# Shaping a minibinder against a Limosilactobacillus monooxygenase

The surface this binder covers on its target, an antibiotic biosynthesis monooxygenase from Limosilactobacillus, is made mostly of strands and loops, with charged side chains among nonpolar patches.

Target sequence: MISQIHYAAGSKAYIDGEISKYADRRLQPVESIDTADKYEIYDLSDKNNVLGDSIDLIIDYAVGNDEFKGVVHYQAFDLSKKRDQSVAKAIRDALDNAYNDPDSGFVNGYLAHRKDHPLTIIMLSIWQSEEALDKWLQSDAYTTLKQFTNQRIRNFTETFKTI

Starting binder, 69 residues: MRRIVMAYEFERNGSEVELELRYMDDGKAKLVLVYIDPDGPSVFEIKTYDADEYTRAEKDFYALVDELQ

In silico complex, binder last:
Amino acid sequence: MISQIHYAAGSKAYIDGEISKYADRRLQPVESIDTADKYEIYDLSDKNNVLGDSIDLIIDYAVGNDEFKGVVHYQAFDLSKKRDQSVAKAIRDALDNAYNDPDSGFVNGYLAHRKDHPLTIIMLSIWQSEEALDKWLQSDAYTTLKQFTNQRIRNFTETFKTI
Amino acid sequence: MRRIVMAYEFERNGSEVELELRYMDDGKAKLVLVYIDPDGPSVFEIKTYDADEYTRAEKDFYALVDELQ
Repeated sequence: MISQIHYAAGSKAYIDGEISKYADRRLQPVESIDTADKYEIYDLSDKNNVLGDSIDLIIDYAVGNDEFKGVVHYQAFDLSKKRDQSVAKAIRDALDNAYNDPDSGFVNGYLAHRKDHPLTIIMLSIWQSEEALDKWLQSDAYTTLKQFTNQRIRNFTETFKTI
Repeated sequence: MRRIVMAYEFERNGSEVELELRYMDDGKAKLVLVYIDPDGPSVFEIKTYDADEYTRAEKDFYALVDELQ
């Protein structure tokens, strides 16, 4: 199981520069569907960070292979006061449900937390298409997760495509 | 404005306030405070970031959230 993922956000020129600079790393660029001209670069090498200014994810659970190709759904759950074990279990169950359904279009996924902000729990899920993701976002498995969102934080999701 | 990427709601001196990270049409990002008032919102800029500083902007947002909690 991969133990850490690092990413940085910026312009296209920025992430192209990082790819060129760190050719020995498994870097996956993504383009936001939700935010025009926003890009991220994901380091999937399972090594310590080399990106300049990064967000570092500690991987608590992984489902499927580390393919990381397709439509990427990023969702943060900010637990403001303490980590709730119920949310972690609910996220694992939702990812397992998607993985065990051969018609879901699920590729792979992660339950993680931010190293610099451990009460921020991240669900990463990768899908073959936007249509597959949209169908899953209407499912009972995903809808149950909405109860665990921090009401004080908005815009805690973003969708990207790998490029 | 392209999008409010992140927002955190809190109270200050009886007023509703929102810390926002905004991505702007010119490619910059901004951290702002929005005072939510019945007469309309007041917006105060904290810091501006270039497009290669988006990660720093996100980290600064969460650092401010920690200070406000």

The binder's first strand runs along target residues R152 to E158, while its helix lies across target A9, D53 to I55, R114 and H117. All structures and binding changes here come from a computational model, and none is measured. Each variant is built on and compared with the best design so far, called the template. Substitutions are always in the binder.

## 1. G27N and T55S

Binder G27 has no lasting target contact. T55, in the helix, hydrogen-bonds to the backbone of target A9 and rests against D53, S54 and I55.

As a variant of the template, G27N with T55S is a stronger predicted binder, and it becomes the new template. S55 keeps the hydrogen bond and the I55 contact, while N27 grazes target A36 and D37. Serine may fit more easily without threonine's methyl group, but either substitution could be responsible.

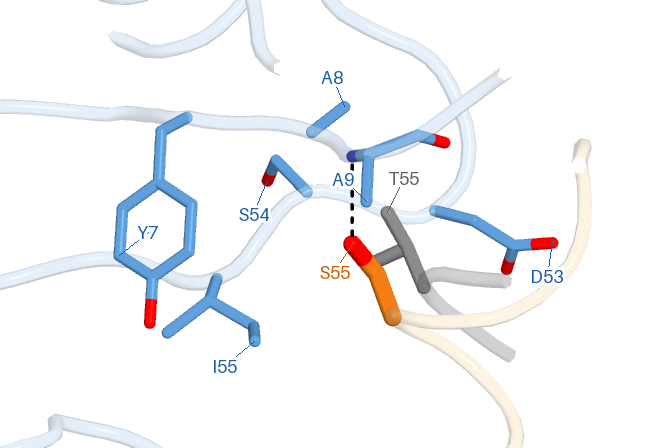
T55S near target A9, D53, S54 and I55, with the old side chain gray, the new one orange and target residues blue. These views use one predicted model apiece and draw its polar contacts as dashes; the text goes by what most predictions agree on, which may be fewer bonds.

## 2. Y8L and E58Y

Binder Y8 brushes target R152 and I153. E58 lies against target I55 and forms a salt bridge with R114.

What this pair produces is much weaker predicted binding. L8 sits more firmly against the same neighbors, and Y58 touches target I55 and F156 and hydrogen-bonds to K38. These contacts may not repay the lost salt bridge, though Y8L could share the blame.

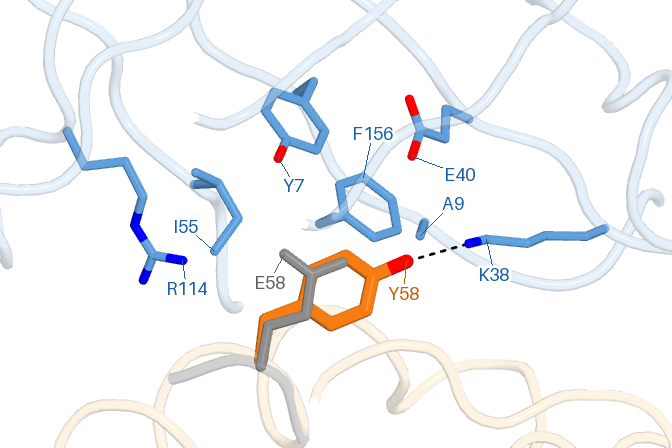
E58Y among target K38, I55, R114 and F156.

## 3. Y23K and D52S

Binder Y23 leans on target T35 and K38, hydrogen-bonding to the latter. D52 hydrogen-bonds to target S11 and touches Y14.

Under these substitutions, predicted binding is far worse. The model cannot place the binder reliably, so new contacts cannot be read. A lysine near target K38 may be repelled, and serine may be too short to replace D52.

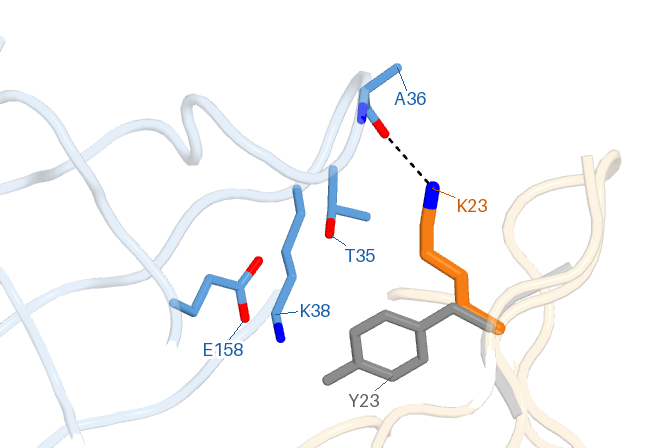
Y23K beside target T35, A36, K38 and E158.

## 4. V5A

Binder V5, in the first strand, rests against target F156.

Predicted affinity following V5A turns out higher, and the template takes up this substitution. A5 makes a backbone-to-backbone hydrogen bond with F156, suggesting that a smaller side chain lets the chains draw together. Binder R2 also engages target A36 and D37, while R3 loses its bonds to T35 and E158.

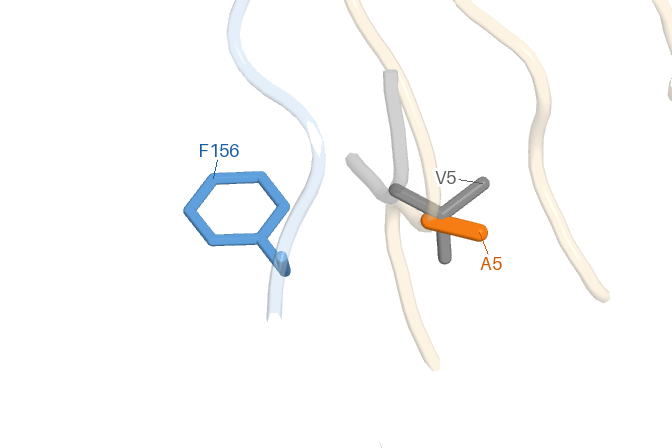
V5A next to target F156.

## 5. Y54M and D66H

Binder Y54 covers target A9, G10 and K38, and D66 hydrogen-bonds to target H117.

Computed for this pair: much weaker binding to the target. M54 reaches only A9, and H66 has no persistent partner. A flexible chain probably covers the surface around G10 less well than a flat ring, but the lost H117 bond may matter too.

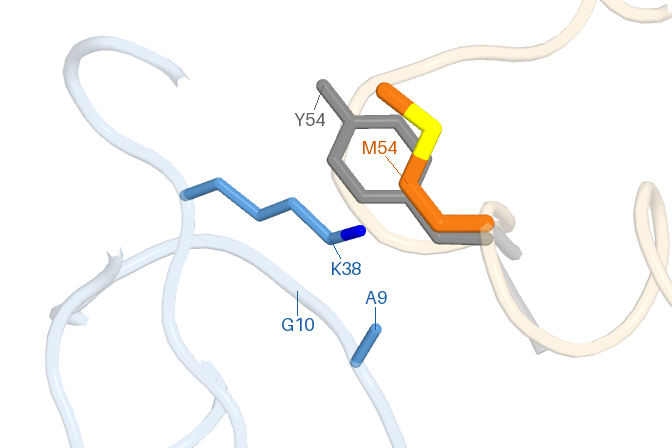
Y54M near target A9, G10 and K38.

## 6. A7M

Binder A7 touches target R154 and pairs with it through a backbone hydrogen bond.

Grafting A7M onto the template leaves its predicted grip about the same, so alanine stays. M7 keeps both interactions and reaches target F156, while binder E18 loses its salt bridge with R154. The gain and loss may cancel, or the backbone pairing may be what mainly counts.

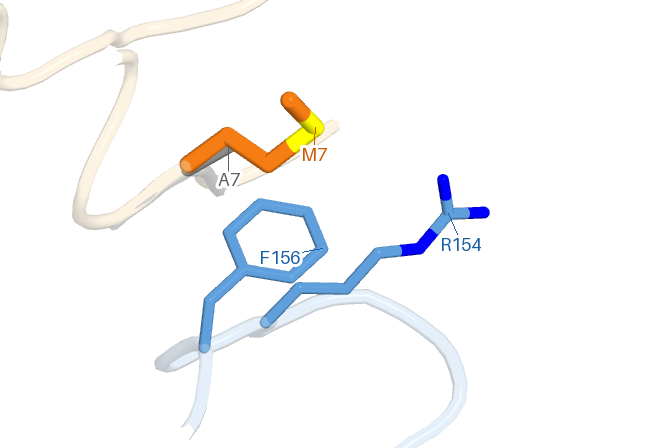
A7M beside target R154 and F156.

## 7. M6E and Y8I

Binder M6 lies against target N155, and Y8 against R152 and I153.

This variant is expected to be a far weaker binder than the template. E6 meets target F156, I8 retains only I153, and binder E9 loses its hydrogen bond to R152. A carboxylate is probably costly to bury beside a phenyl ring, although shrinking Y8 may also unsettle the strand.

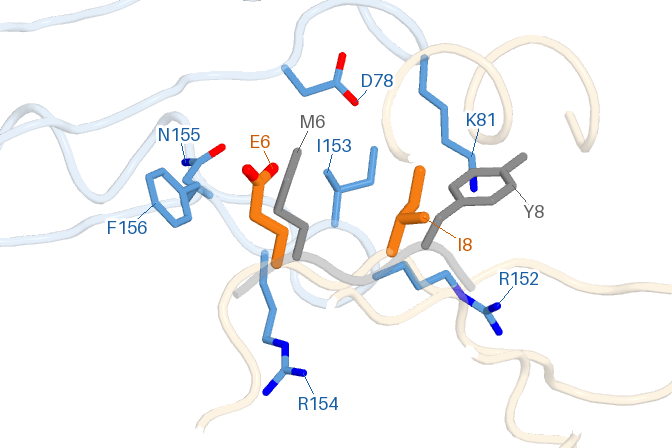
M6E and Y8I along target R152 to F156.

## 8. A7W, E18Y and N27S

Binder A7 pairs with the backbone of target R154, E18 forms a salt bridge with that arginine, and N27 skims target D37.

What these substitutions produce in the model is much weaker binding. W7 preserves the pairing and S27 hydrogen-bonds to D37, but Y18 finds no stable contact. The E18 bridge also vanished under A7M without a net penalty, so crowding by the new rings is another plausible cause.

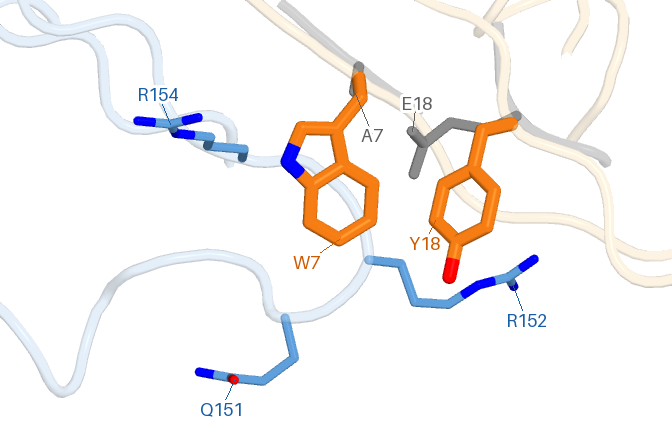
A7W and E18Y near target Q151, R152 and R154.

## 9. A51P

Binder A51, in the loop before the helix, shares a backbone hydrogen bond with target S11.

Under A51P, computed binding is worse. P51 touches S11 without that bond, and binder E9 loses its bond to target R152. Proline has no amide hydrogen and restricts the backbone, so it may hold this loop in a less suitable shape.

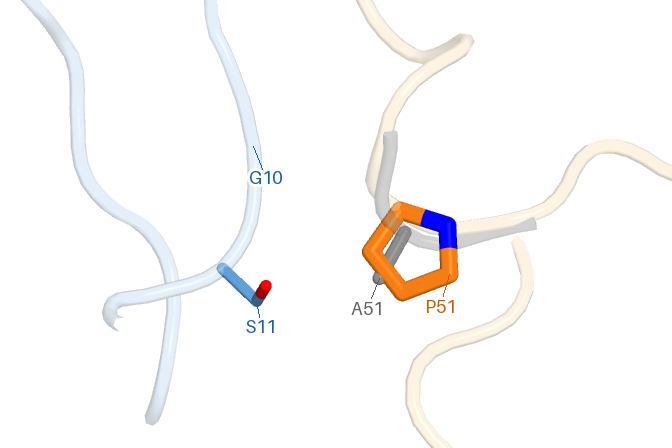
A51P next to target G10 and S11.

## 10. M6F and E58Y

Binder M6 contacts target N155, while E58 touches I55 and pairs with the positive charge of R114.

Predicted affinity following this pair turns out far lower. F6 only grazes target R154 and N155. Y58 lies against target A9 and I55 and hydrogen-bonds to K38, but the salt bridge is gone. E58Y has now fared badly with different partners, which casts suspicion on it without isolating it.

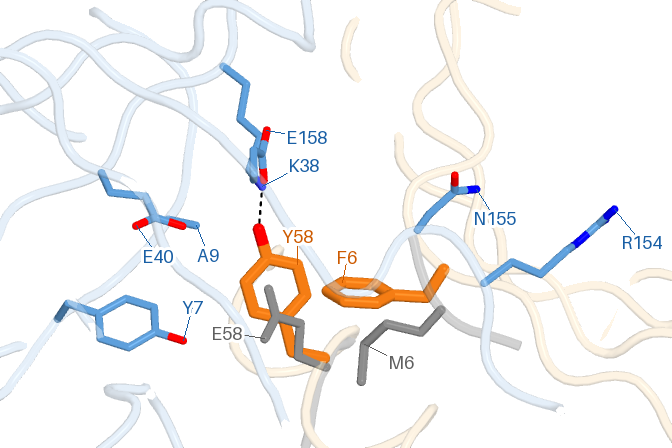
M6F and E58Y with target A9, K38, R154 and N155.

## 11. R3Y and A7E

Binder R3 hydrogen-bonds to the backbone of target T157, and A7 sits against R154.

Computed for R3Y with A7E: a large loss of binding. E7 adds a salt bridge with R154, but Y3 trades the T157 bond for contact with target T35, and binder R2 lets go of A36 and D37. The new charge pair apparently cannot offset disruption at the start of the strand, though neither substitution is tested alone.

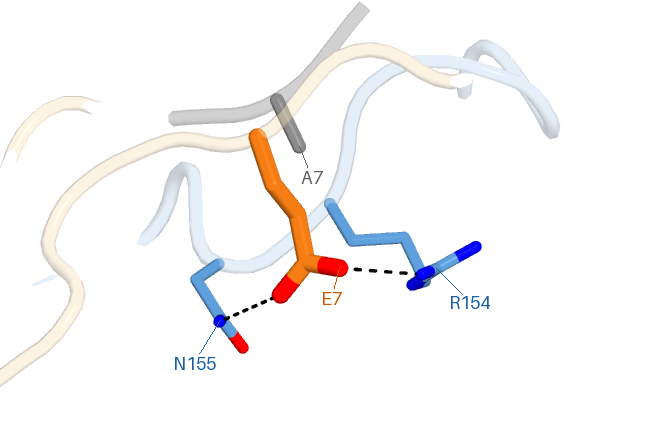
A7E beside target R154 and N155.

## 12. E20Q

Binder E20, in the second strand, has no sustained contact with the target.

Grafting E20Q onto the template leaves its modelled grip essentially unchanged, and it is not carried forward. Q20 also stays clear of the target, so the charge here probably matters little.

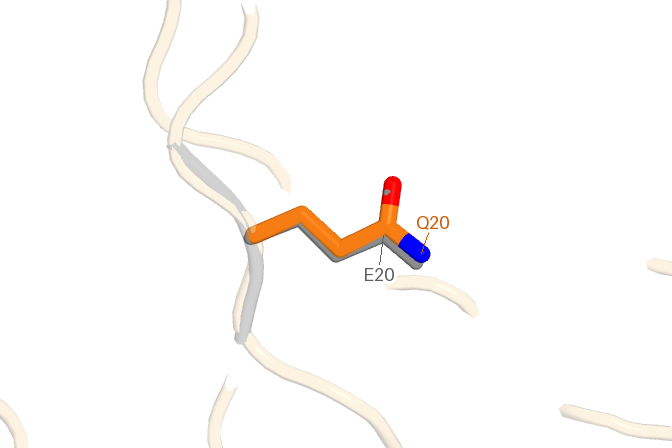
E20Q, with no target residue close enough to be drawn.

## 13. M6A, F61W and Q69R

Binder M6 rests on target N155, F61 makes no lasting target contact, and Q69 brushes target I153.

This variant is a stronger predicted binder, and all three substitutions enter the template. A6 and W61 both meet target F156, as binder L21 and E58 now do, and R69 forms a salt bridge with target D78. Trimming one side chain while enlarging another may make a better pocket for F156, but the credit cannot be divided. The backbone bond between binder A51 and target S11 disappears, so it seems dispensable.

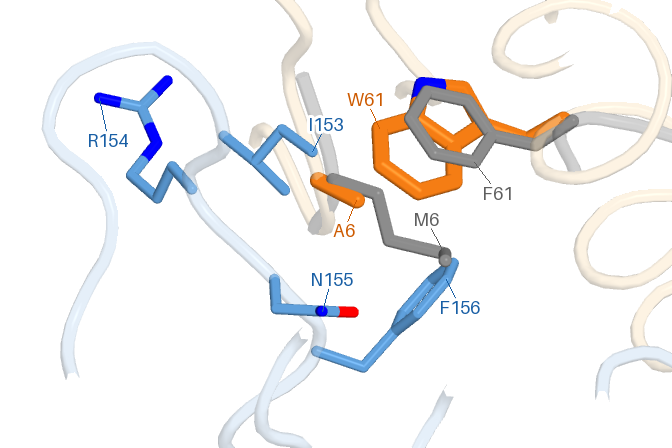
M6A and F61W near target I153 to F156.

## 14. E58L and K59N

Binder E58 touches target I55 and F156 and forms a salt bridge with R114. K59 forms another with target D53, hydrogen-bonds to the S54 backbone and touches D116.

What this pair produces is sharply weaker predicted binding. L58 keeps the nonpolar contacts, and N59 hydrogen-bonds to S54 and R114, but both salt bridges are lost. Neutral side chains seem to be poor replacements on this charged patch.

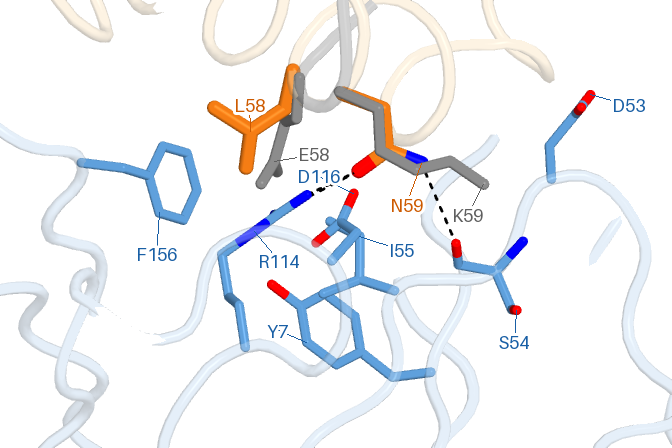
E58L and K59N among target D53, S54, I55, R114 and F156.

## 15. A5Y, A7W and A51Q

Binder A5, A7 and A51 lie against target F156, R154 and S11, respectively.

Under these substitutions, modelled binding is much worse. Y5 keeps F156 and hydrogen-bonds to target K38 and E158, W7 stays paired with R154, and Q51 bonds to the D37 backbone. The added contacts do not explain the decline. Since V5A helped, bulk at position 5 is a suspect, as is W7 again.

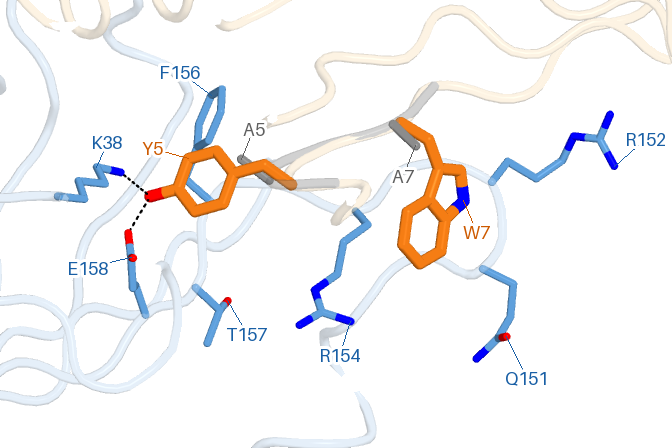
A5Y and A7W near target K38, R154, F156 and E158.

## 16. A51L

Binder A51 touches only target S11.

Predicted affinity following A51L turns out about the same, and the template keeps alanine. L51 spreads over target G10, S11, D37 and K38, while binder R2 loses its salt bridge with D37. There is apparently room here, but this largely polar patch may offer leucine little reward.

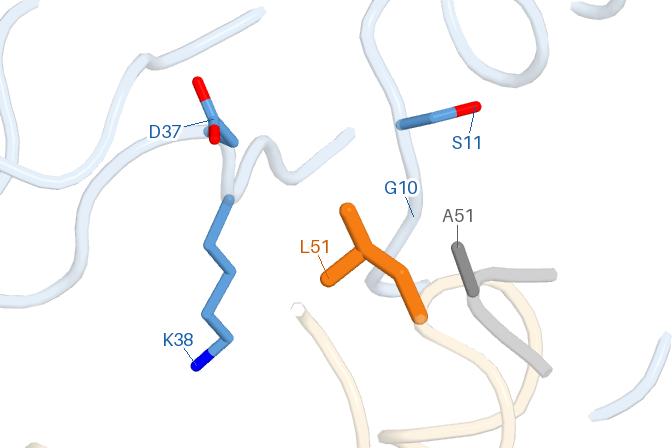
A51L against target G10, S11, D37 and K38.

## 17. Y62Q

Binder Y62 contacts target R114, H117, T120, N155 and F156, and hydrogen-bonds to N155.

Computed for Y62Q: virtually unaltered binding, so the template stands. Q62 retains only H117, while binder A51 regains its backbone bond with target S11. The contacts do not readily explain why so much can be lost at so little cost.

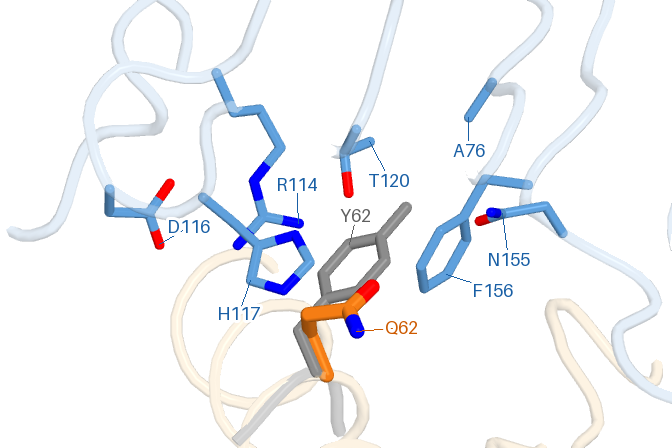
Y62Q near target R114, H117, T120, N155 and F156.

## The final design

The best design overall is variant 13, which carries V5A, M6A, G27N, T55S, F61W and Q69R. It is predicted to bind far better than the starting design, with a confidently modelled interface.

Final binder: MRRIAAAYEFERNGSEVELELRYMDDNKAKLVLVYIDPDGPSVFEIKTYDADEYSRAEKDWYALVDELR

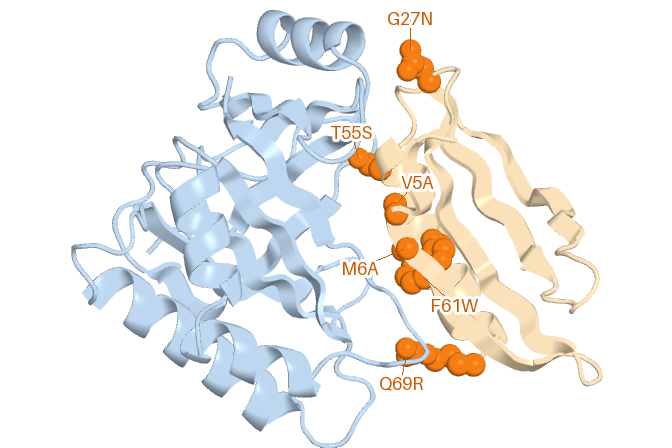
The whole final complex, with the target pale blue, the binder pale orange and side chains that differ from the start as orange spheres.

## What this target wants

The predictions favor a binder strand lying close along target R152 to E158, with backbone pairing at binder positions 7 and 9 and arginines at 2 and 3 reaching target D37 and E158. A small side chain at position 5 has the most direct support. Together with A6, L21 and W61, it lets the binder surround target F156.

In the helix, the favored design sets binder E58 against target R114, R56 and K59 against D53, and D66 against H117, with R69 reaching D78 just beyond. It keeps a small hydroxyl side chain at 55 by target A9, and aromatic rings at 8, 23 and 54. These preferences are less certain, since they rest on modelled contacts or combined substitutions.

Methionine at 7, glutamine at 20 or 62 and leucine at 51 are tolerated without predicted gain. The predictions argue against proline at 51 and, more tentatively, against large rings at 5 to 7, an acid at 6, a positive charge at 23, or removing the charges at 58 and 59.